The starting design is a 77-residue minibinder that lays two helices against its target, a bacterial MPN domain-containing protein. All structures and binding outcomes described here come from computer models, not measurements.

Target sequence: MNTTIYEKLEKYNKAIENKKIILSSSENVFNYIKTQFQGLNKEIVFFIGMDTKNQVRYKKLIFQGGLNYSIVETRQIIKECLINDLSGFFLIHNHPSGVVTPSEEDINITQRLKKASDLMNIRFLDHLILNYEENVYYSLFDNDKF

Starting binder sequence: SLKARIKRIKKIIKLLEENKKELRDILLEDFKEDYGADEEIIEEAEDEVDEFVDNDLGEIIEELKATLEELEKELKS

Structure prediction before any mutation:
């Protein structure tokens, strides 16, 4: 039986509803999410939504295929926060190359999204770029990129 | 708590209604510089942002107001 990525996401969202998962550091986020990136040869973007107590309320694969730095992706992230009544969020993605350092475009969209989230009183907590196979990540927040 | 959630939703609704223009400006901030001379691409981006700000946000605000009404009823019970 072939389980779609949407079915996997629904299963994980239900499990989150039954557990209190708190993410307090970039390493916590990395270890929490990294298996979602196992074995992938394409870029994906995961969104993790948080409540006011920094408990995970929601996670979703928000994009697959290629990272889109256009207005569409920023708009989608804002929409997810508002529709799902989230107080904060993380973004996590990979590069097909395996390189975890951010591009200038990664930094620009991160800073634009920070401005938009601040305007809406929604906490943009961190943006991670990770490599599951090498067990490494880069936190844009920890590296003062926003 | 139920009261804290109600307060947050009210604040978000207020921020959305008051800051639509600034949100529009943020969403378009780098786009015009990146695609400057291409009028068709700029018009498409402006149309998509206008749809989001004018239509999608309006629908979101109405959903938040409905949620607020349900939470206020729950608080009274």
């Amino acid at each position: 039986m072939n389980t779609t990525i949407y079915e996997k996401l629904e299963k994980y969202n239900k499990a989150i509803e039954n557990k209190k998962i708190i993410l307090s550091s970039s390493e916590n986020v990395f270890n929490y999410i990294k298996t979602q990136f196992q074995g992938l040869n394409k870029e994906i973007v995961f969104f993790i939504g948080m409540d006011t107590k920094n408990q995970v309320r929601y996670k979703k694969l928000i994009f697959q295929g290629g990272l889109n730095y256009s207005i569409v992706e920023t708009r989608q992230i804002i929409k997810e926060c508002l529709i799902n009544d989230l107080s904060g969020f993380f973004l996590i993605h990979n590069h097909p190359s395996g390189v975890v350092t951010p591009s200038e475009e990664d930094i620009n969209i991160t800073q634009r999204l920070k401005k938009a989230s601040d305007l809406m009183n929604i906490r943009f907590l961190d943006h991670l770029i990770l490599n599951y196979e090498e067990n490494v990540y880069y936190s844009l927040f920890d590296n003062d990129k926003f | 708590s139920l009261k804290a959630r109600i307060k947050r939703i009210k604040k978000i609704i207020k921020l959305l209604e008051e800051n639509k223009k600034e949100l529009r400006d943020i969403l378009l901030e780098d786009f015009k510089e990146d695609y400057g001379a291409d009028e068709e691409i700029i018009e498409e981006a402006e149309d998509e942002v206008d749809e989001f700000v004018d239509n999608d946000l309006g629908e979101i605000i109405e959903e938040l107001k409905a949620t607020l009404e349900e939470l206020e009823k729950e608080l009274k019970s």

On the binder's first helix, Leu15, Leu16, Leu23 and Ile26 cover a largely nonpolar target surface that includes Leu82, Ala116, Leu119 and Met120. On the second, Phe52 rests against the target's Arg75, Ile78 and Lys79. Salt bridges border this patch. Each trial mutates the working design, the best binder so far.

The first trial changes isoleucine 26, which lies against the target's Lys115, Ala116 and Leu119, to tryptophan. The binder's predicted grip is thereby greatly loosened, and the mutation is dropped. No reliable complex emerges, probably because the large indole ring cannot fit where isoleucine does.

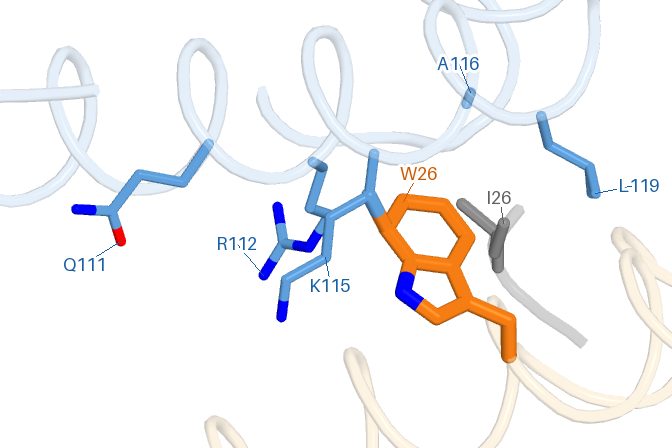
Isoleucine 26 to tryptophan near the target's Lys115, Ala116 and Leu119, with the old side chain gray, the new one orange and target residues blue. Only one of the repeated predictions is pictured each time, with dashes for its possible hydrogen bonds; the discussion ignores those that don't recur across predictions.

Arg5 and Arg8 of the binder both form salt bridges with the target's Asp85. Where arginine 5 goes to glutamine and arginine 8 to tyrosine, predicted affinity slips, and neither is kept. The binder's placement becomes uncertain. Losing positive charge beside Asp85 may be responsible, though the two effects cannot be separated.

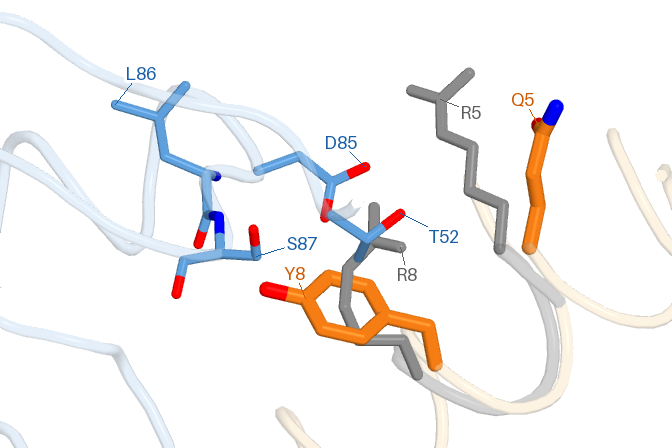
Arginine 5 to glutamine and arginine 8 to tyrosine, overlaid on the earlier pose near the target's Asp85, Leu86 and Ser87.

Nearby, the binder's Ile9 only grazes Asp85. With isoleucine 9 to lysine, the modelled complex seems more tightly bound, and this becomes the working design. Lys9 forms a salt bridge with Asp85, while the binder's Arg8 gains contacts with the target's Leu86 backbone and Ser87. An amine presumably suits the carboxylate better than a hydrocarbon does.

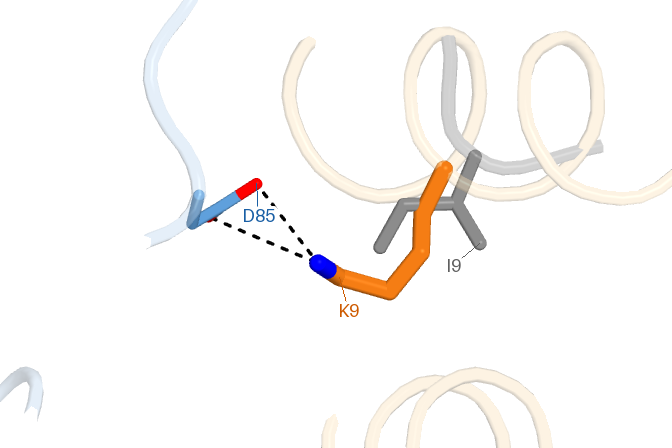
Isoleucine 9 to lysine beside the target's Asp85.

On the second helix, Asp56 leans on the target's Lys79 and pairs with its charge. Consider aspartate 56 to glutamate, which is predicted to improve binding and is retained. The salt bridge persists, and the binder's Leu23 now meets the target's Ile78. Since the charge is unchanged, the benefit may come from a longer side chain better suited to a helix.

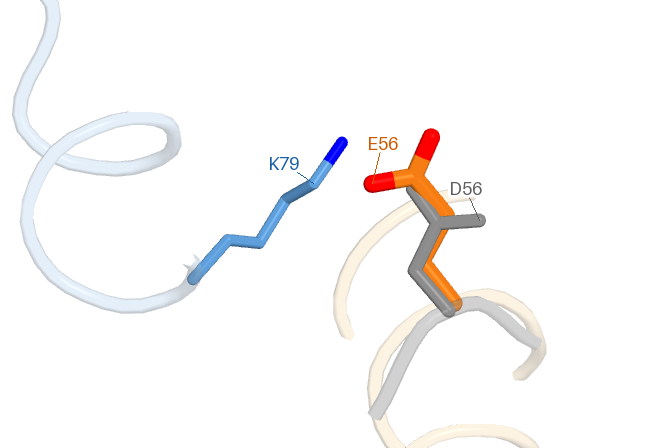
Aspartate 56 to glutamate beside the target's Lys79.

The binder's Ile12 just brushes the target's Leu82 and Met120. For isoleucine 12 to leucine, predicted binding holds steady, so isoleucine stays. Leucine settles against Leu82, but the binder's Lys11 loses contact with the target's Asn121, perhaps an even exchange.

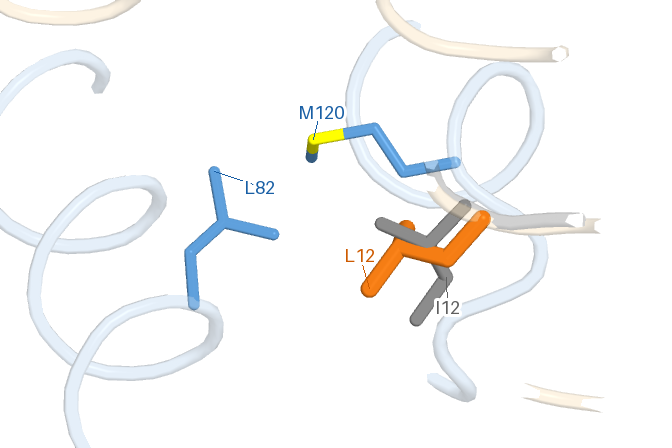
Isoleucine 12 to leucine near the target's Leu82 and Met120.

Next, alanine 45, which has no lasting contact with the target, is changed to leucine. The computed grip loosens, and alanine is kept. Leu45 reaches the target's Ile71, but contacts shift elsewhere, with the binder's Leu23 leaving target Ile78 and Leu27 leaving target Arg75. The added bulk may disturb how the helices sit.

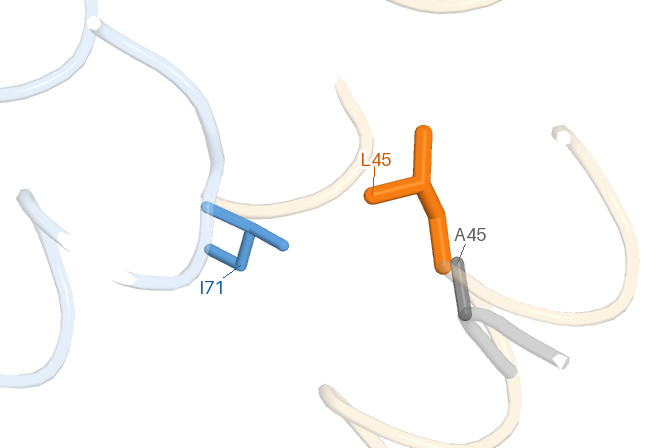
Alanine 45 to leucine beside the target's Ile71.

The binder's Leu27 rests on the target's Thr74 and Arg75. Where leucine 27 is changed to isoleucine, predicted affinity climbs, and the mutation joins the working design. Ile27 also reaches Ile78 in this model, and the binder's Asn19 and Asp30 gain hydrogen bonds to the target backbone at Leu119 and Thr74, respectively. Although some packing is lost elsewhere, the different branching may seat the helix better.

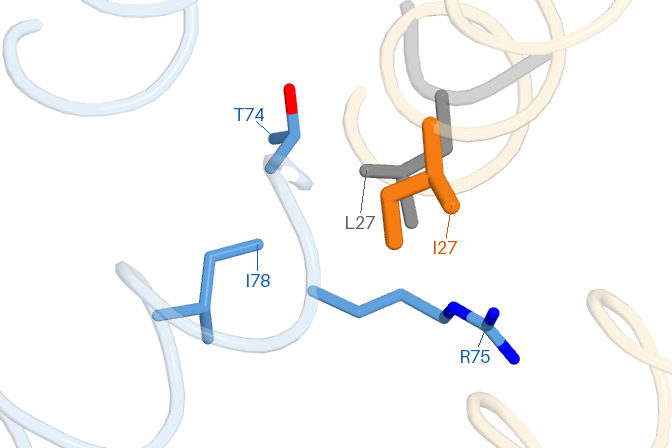
Leucine 27 to isoleucine among the target's Thr74, Arg75 and Ile78.

Leu16 of the binder spans the target's Leu82 and Met120. With leucine 16 to methionine, the complex seems more loosely bound in the model, so leucine remains. Methionine keeps Met120 but loses Leu82, suggesting that a flexible, unbranched chain fills this space less well.

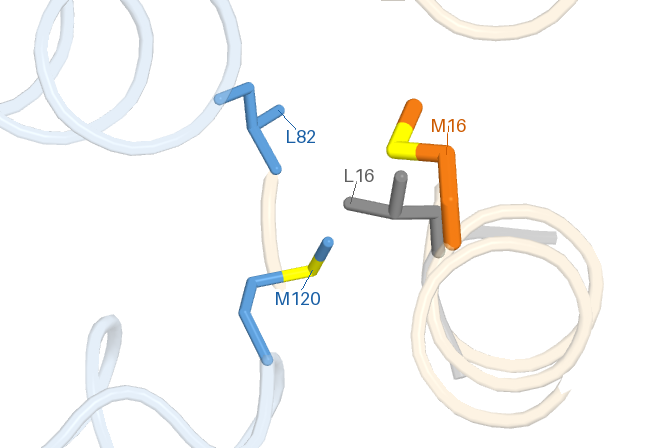
Leucine 16 to methionine near the target's Leu82 and Met120.

The binder's Lys11 now scarcely reaches the target's Asn121, and Glu63 makes no consistent contact. Consider lysine 11 to leucine together with glutamate 63 to arginine, a pair expected to improve binding. Both are carried forward. Leu11 lies against Asn121, while Arg63 stays clear of the target. The new packing is a plausible cause, but neither mutation is tested alone.

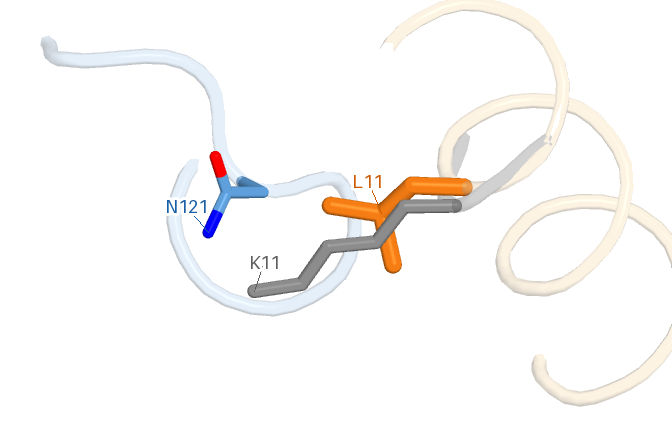
Lysine 11 to leucine beside the target's Asn121.

Glu29 of the binder lies along the target's Arg112. For glutamate 29 to alanine, computed binding is essentially unchanged, and the working design stands. Alanine hardly reaches Arg112, so this contact probably contributes little.

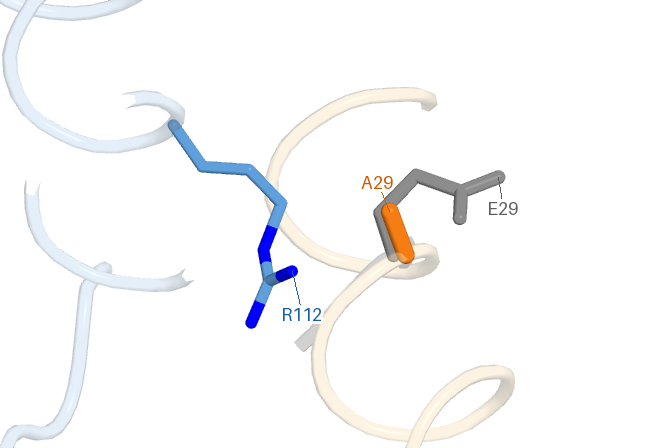
Glutamate 29 to alanine near the target's Arg112.

Leucine 16, still against the target's Leu82 and Met120, is now changed to glutamine. The predicted grip weakens, and the mutation is discarded. Like methionine, glutamine holds only Met120, and it also brings a polar amide into greasy surroundings. Leucine's branched, nonpolar tip appears to matter.

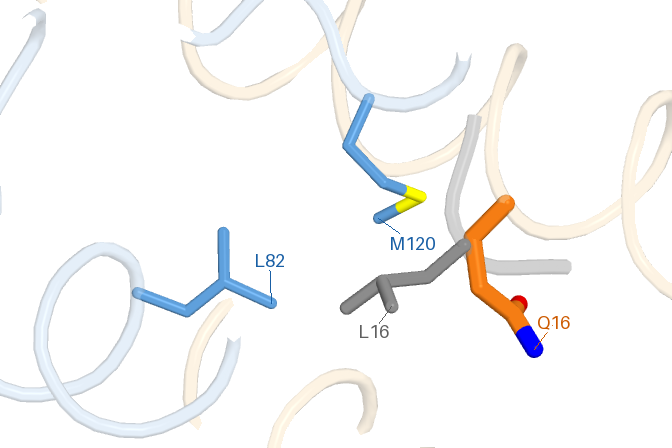
Leucine 16 to glutamine near the target's Leu82 and Met120.

The binder's Glu33 hydrogen-bonds to the target's Asn108 and forms a salt bridge with Arg112. Where glutamate 33 is shortened to aspartate, predicted affinity is preserved, and glutamate stays. Aspartate keeps Arg112 but gives up Asn108, whose hydrogen bond therefore seems dispensable.

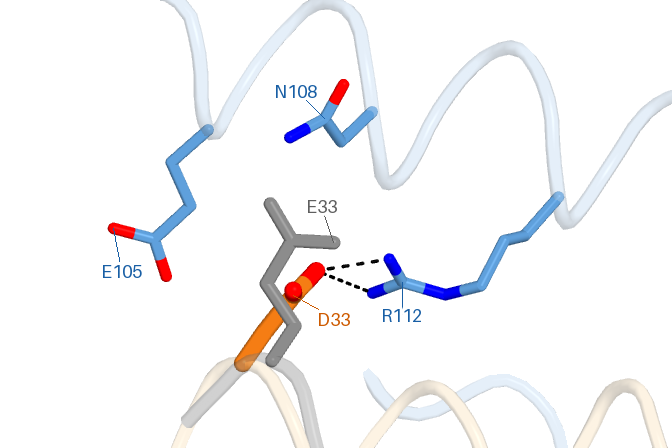
Glutamate 33 to aspartate near the target's Asn108 and Arg112.

Val49 has no regular target partner in the working design. With valine 49 to alanine, the modelled complex seems about as tightly bound, and the mutation is not adopted. Alanine makes no steady contact either, which likely explains the indifference.

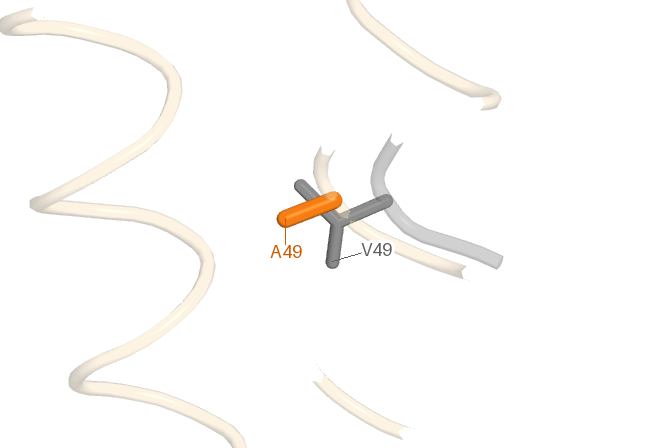
Valine 49 to alanine, with no target residue close enough to be drawn.

The binder's Leu15 touches the target's Met120 and Asn121, while Ile27 touches Thr74 and Arg75. Consider leucine 15 to alanine with isoleucine 27 back to leucine, a combination predicted to worsen binding. Both are set aside. Ala15 loses Asn121, and although Leu27 keeps the same partners, the binder's Asp30 loses its hydrogen bonding to Thr74. This fits the earlier preference for isoleucine, but the smaller residue at 15 may share the cost.

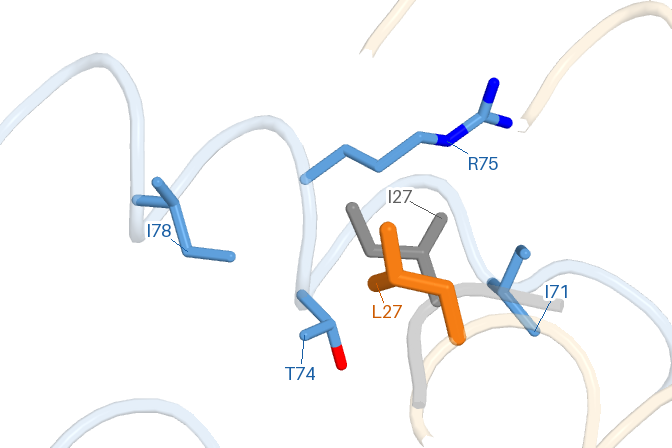
Isoleucine 27 to leucine near the target's Thr74, Arg75 and Ile78.

Glu56 of the binder pairs with the target's Lys79. For glutamate 56 to arginine, predicted binding stays about level, and glutamate is retained. Arginine has no stable target contact, so the salt bridge appears unnecessary. The contacts do not explain the earlier gain over aspartate, though both longer residues favor a helix more than it does.

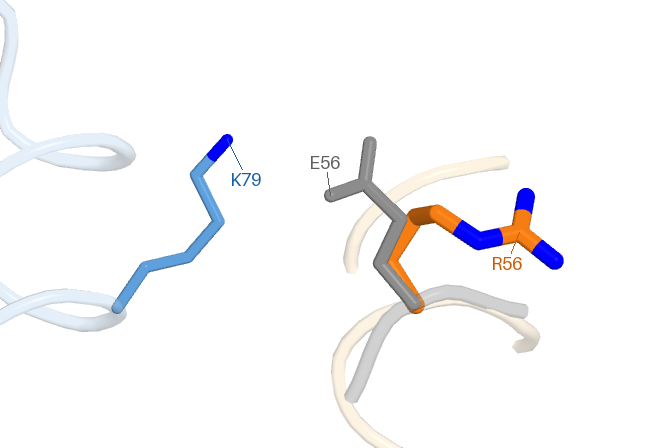
Glutamate 56 to arginine near the target's Lys79.

Glutamate 33, partner to the target's Asn108 and Arg112, is next changed to lysine. The computed grip is kept much as it was, and so is the working design. Lysine only skims the target's Ser70, Glu105 and Arg112, while the binder's Asp34 no longer sits near the like-charged Glu105. That relief may offset the lost contacts, or this edge may simply matter little.

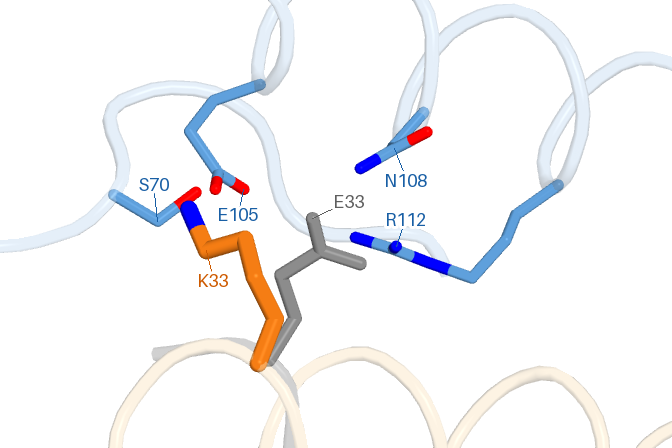
Glutamate 33 to lysine near the target's Ser70, Glu105, Asn108 and Arg112.

The binder's Leu16 sits on the target's Leu82 and Met120, and Asp30 hydrogen-bonds to Thr74 and pairs with Arg112. Where leucine 16 goes to glutamate and aspartate 30 to threonine, predicted affinity falls steeply, and both are rejected. The model finds no dependable binding arrangement. Burying a charge in the nonpolar patch and removing a polar anchor could each be costly, but their shares are unknown.

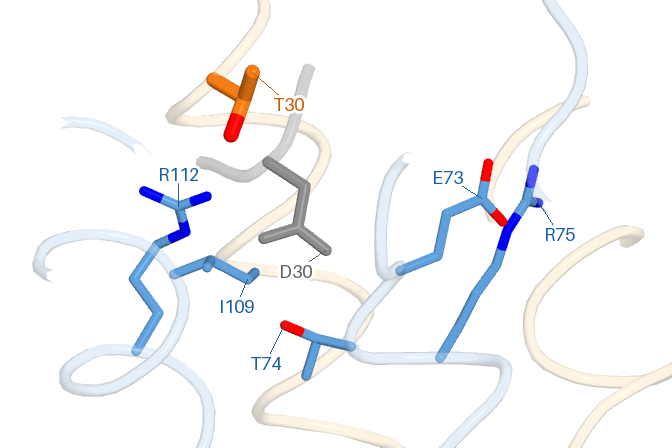
Aspartate 30 to threonine, overlaid on the earlier pose near the target's Thr74 and Arg112.

The best design overall carries isoleucine 9 to lysine, lysine 11 to leucine, leucine 27 to isoleucine, aspartate 56 to glutamate and glutamate 63 to arginine. It is predicted to bind far better than the starting design, with a confidently modelled interface.

Final binder sequence: SLKARIKRKKLIIKLLEENKKELRDIILEDFKEDYGADEEIIEEAEDEVDEFVDNELGEIIERLKATLEELEKELKS

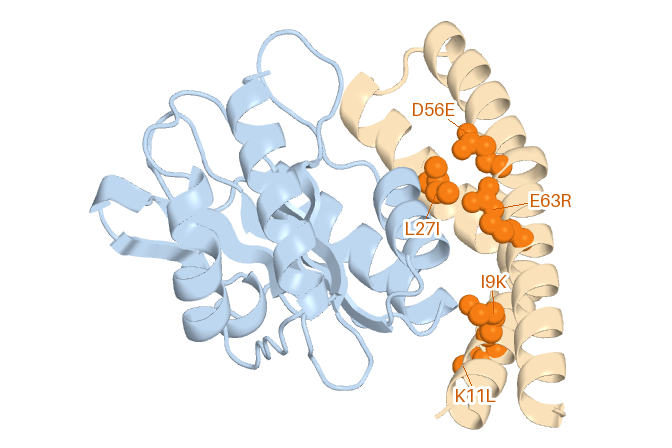
The final complex, with the target pale blue, the binder pale orange and side chains that differ from the start as orange spheres.

For this target, the predictions favor closely fitted aliphatic side chains along the binder's first helix: leucine at 16 against the target's Leu82 and Met120, isoleucine at 26 against Ala116 and Leu119, and isoleucine at 27 against Thr74 and Arg75. They also favor positive charge facing the target's Asp85, notably lysine at binder position 9. Leucines at 11 and 15, arginines at 5 and 8, and aspartate at 30 look worth keeping, though the evidence comes from paired mutations. Binder position 56 does better with a longer side chain than aspartate, of either charge, while 12, 29, 33 and 49 tolerate the substitutions tried. The models argue against tryptophan at 26, added bulk at 45, and unbranched or polar replacements at 16.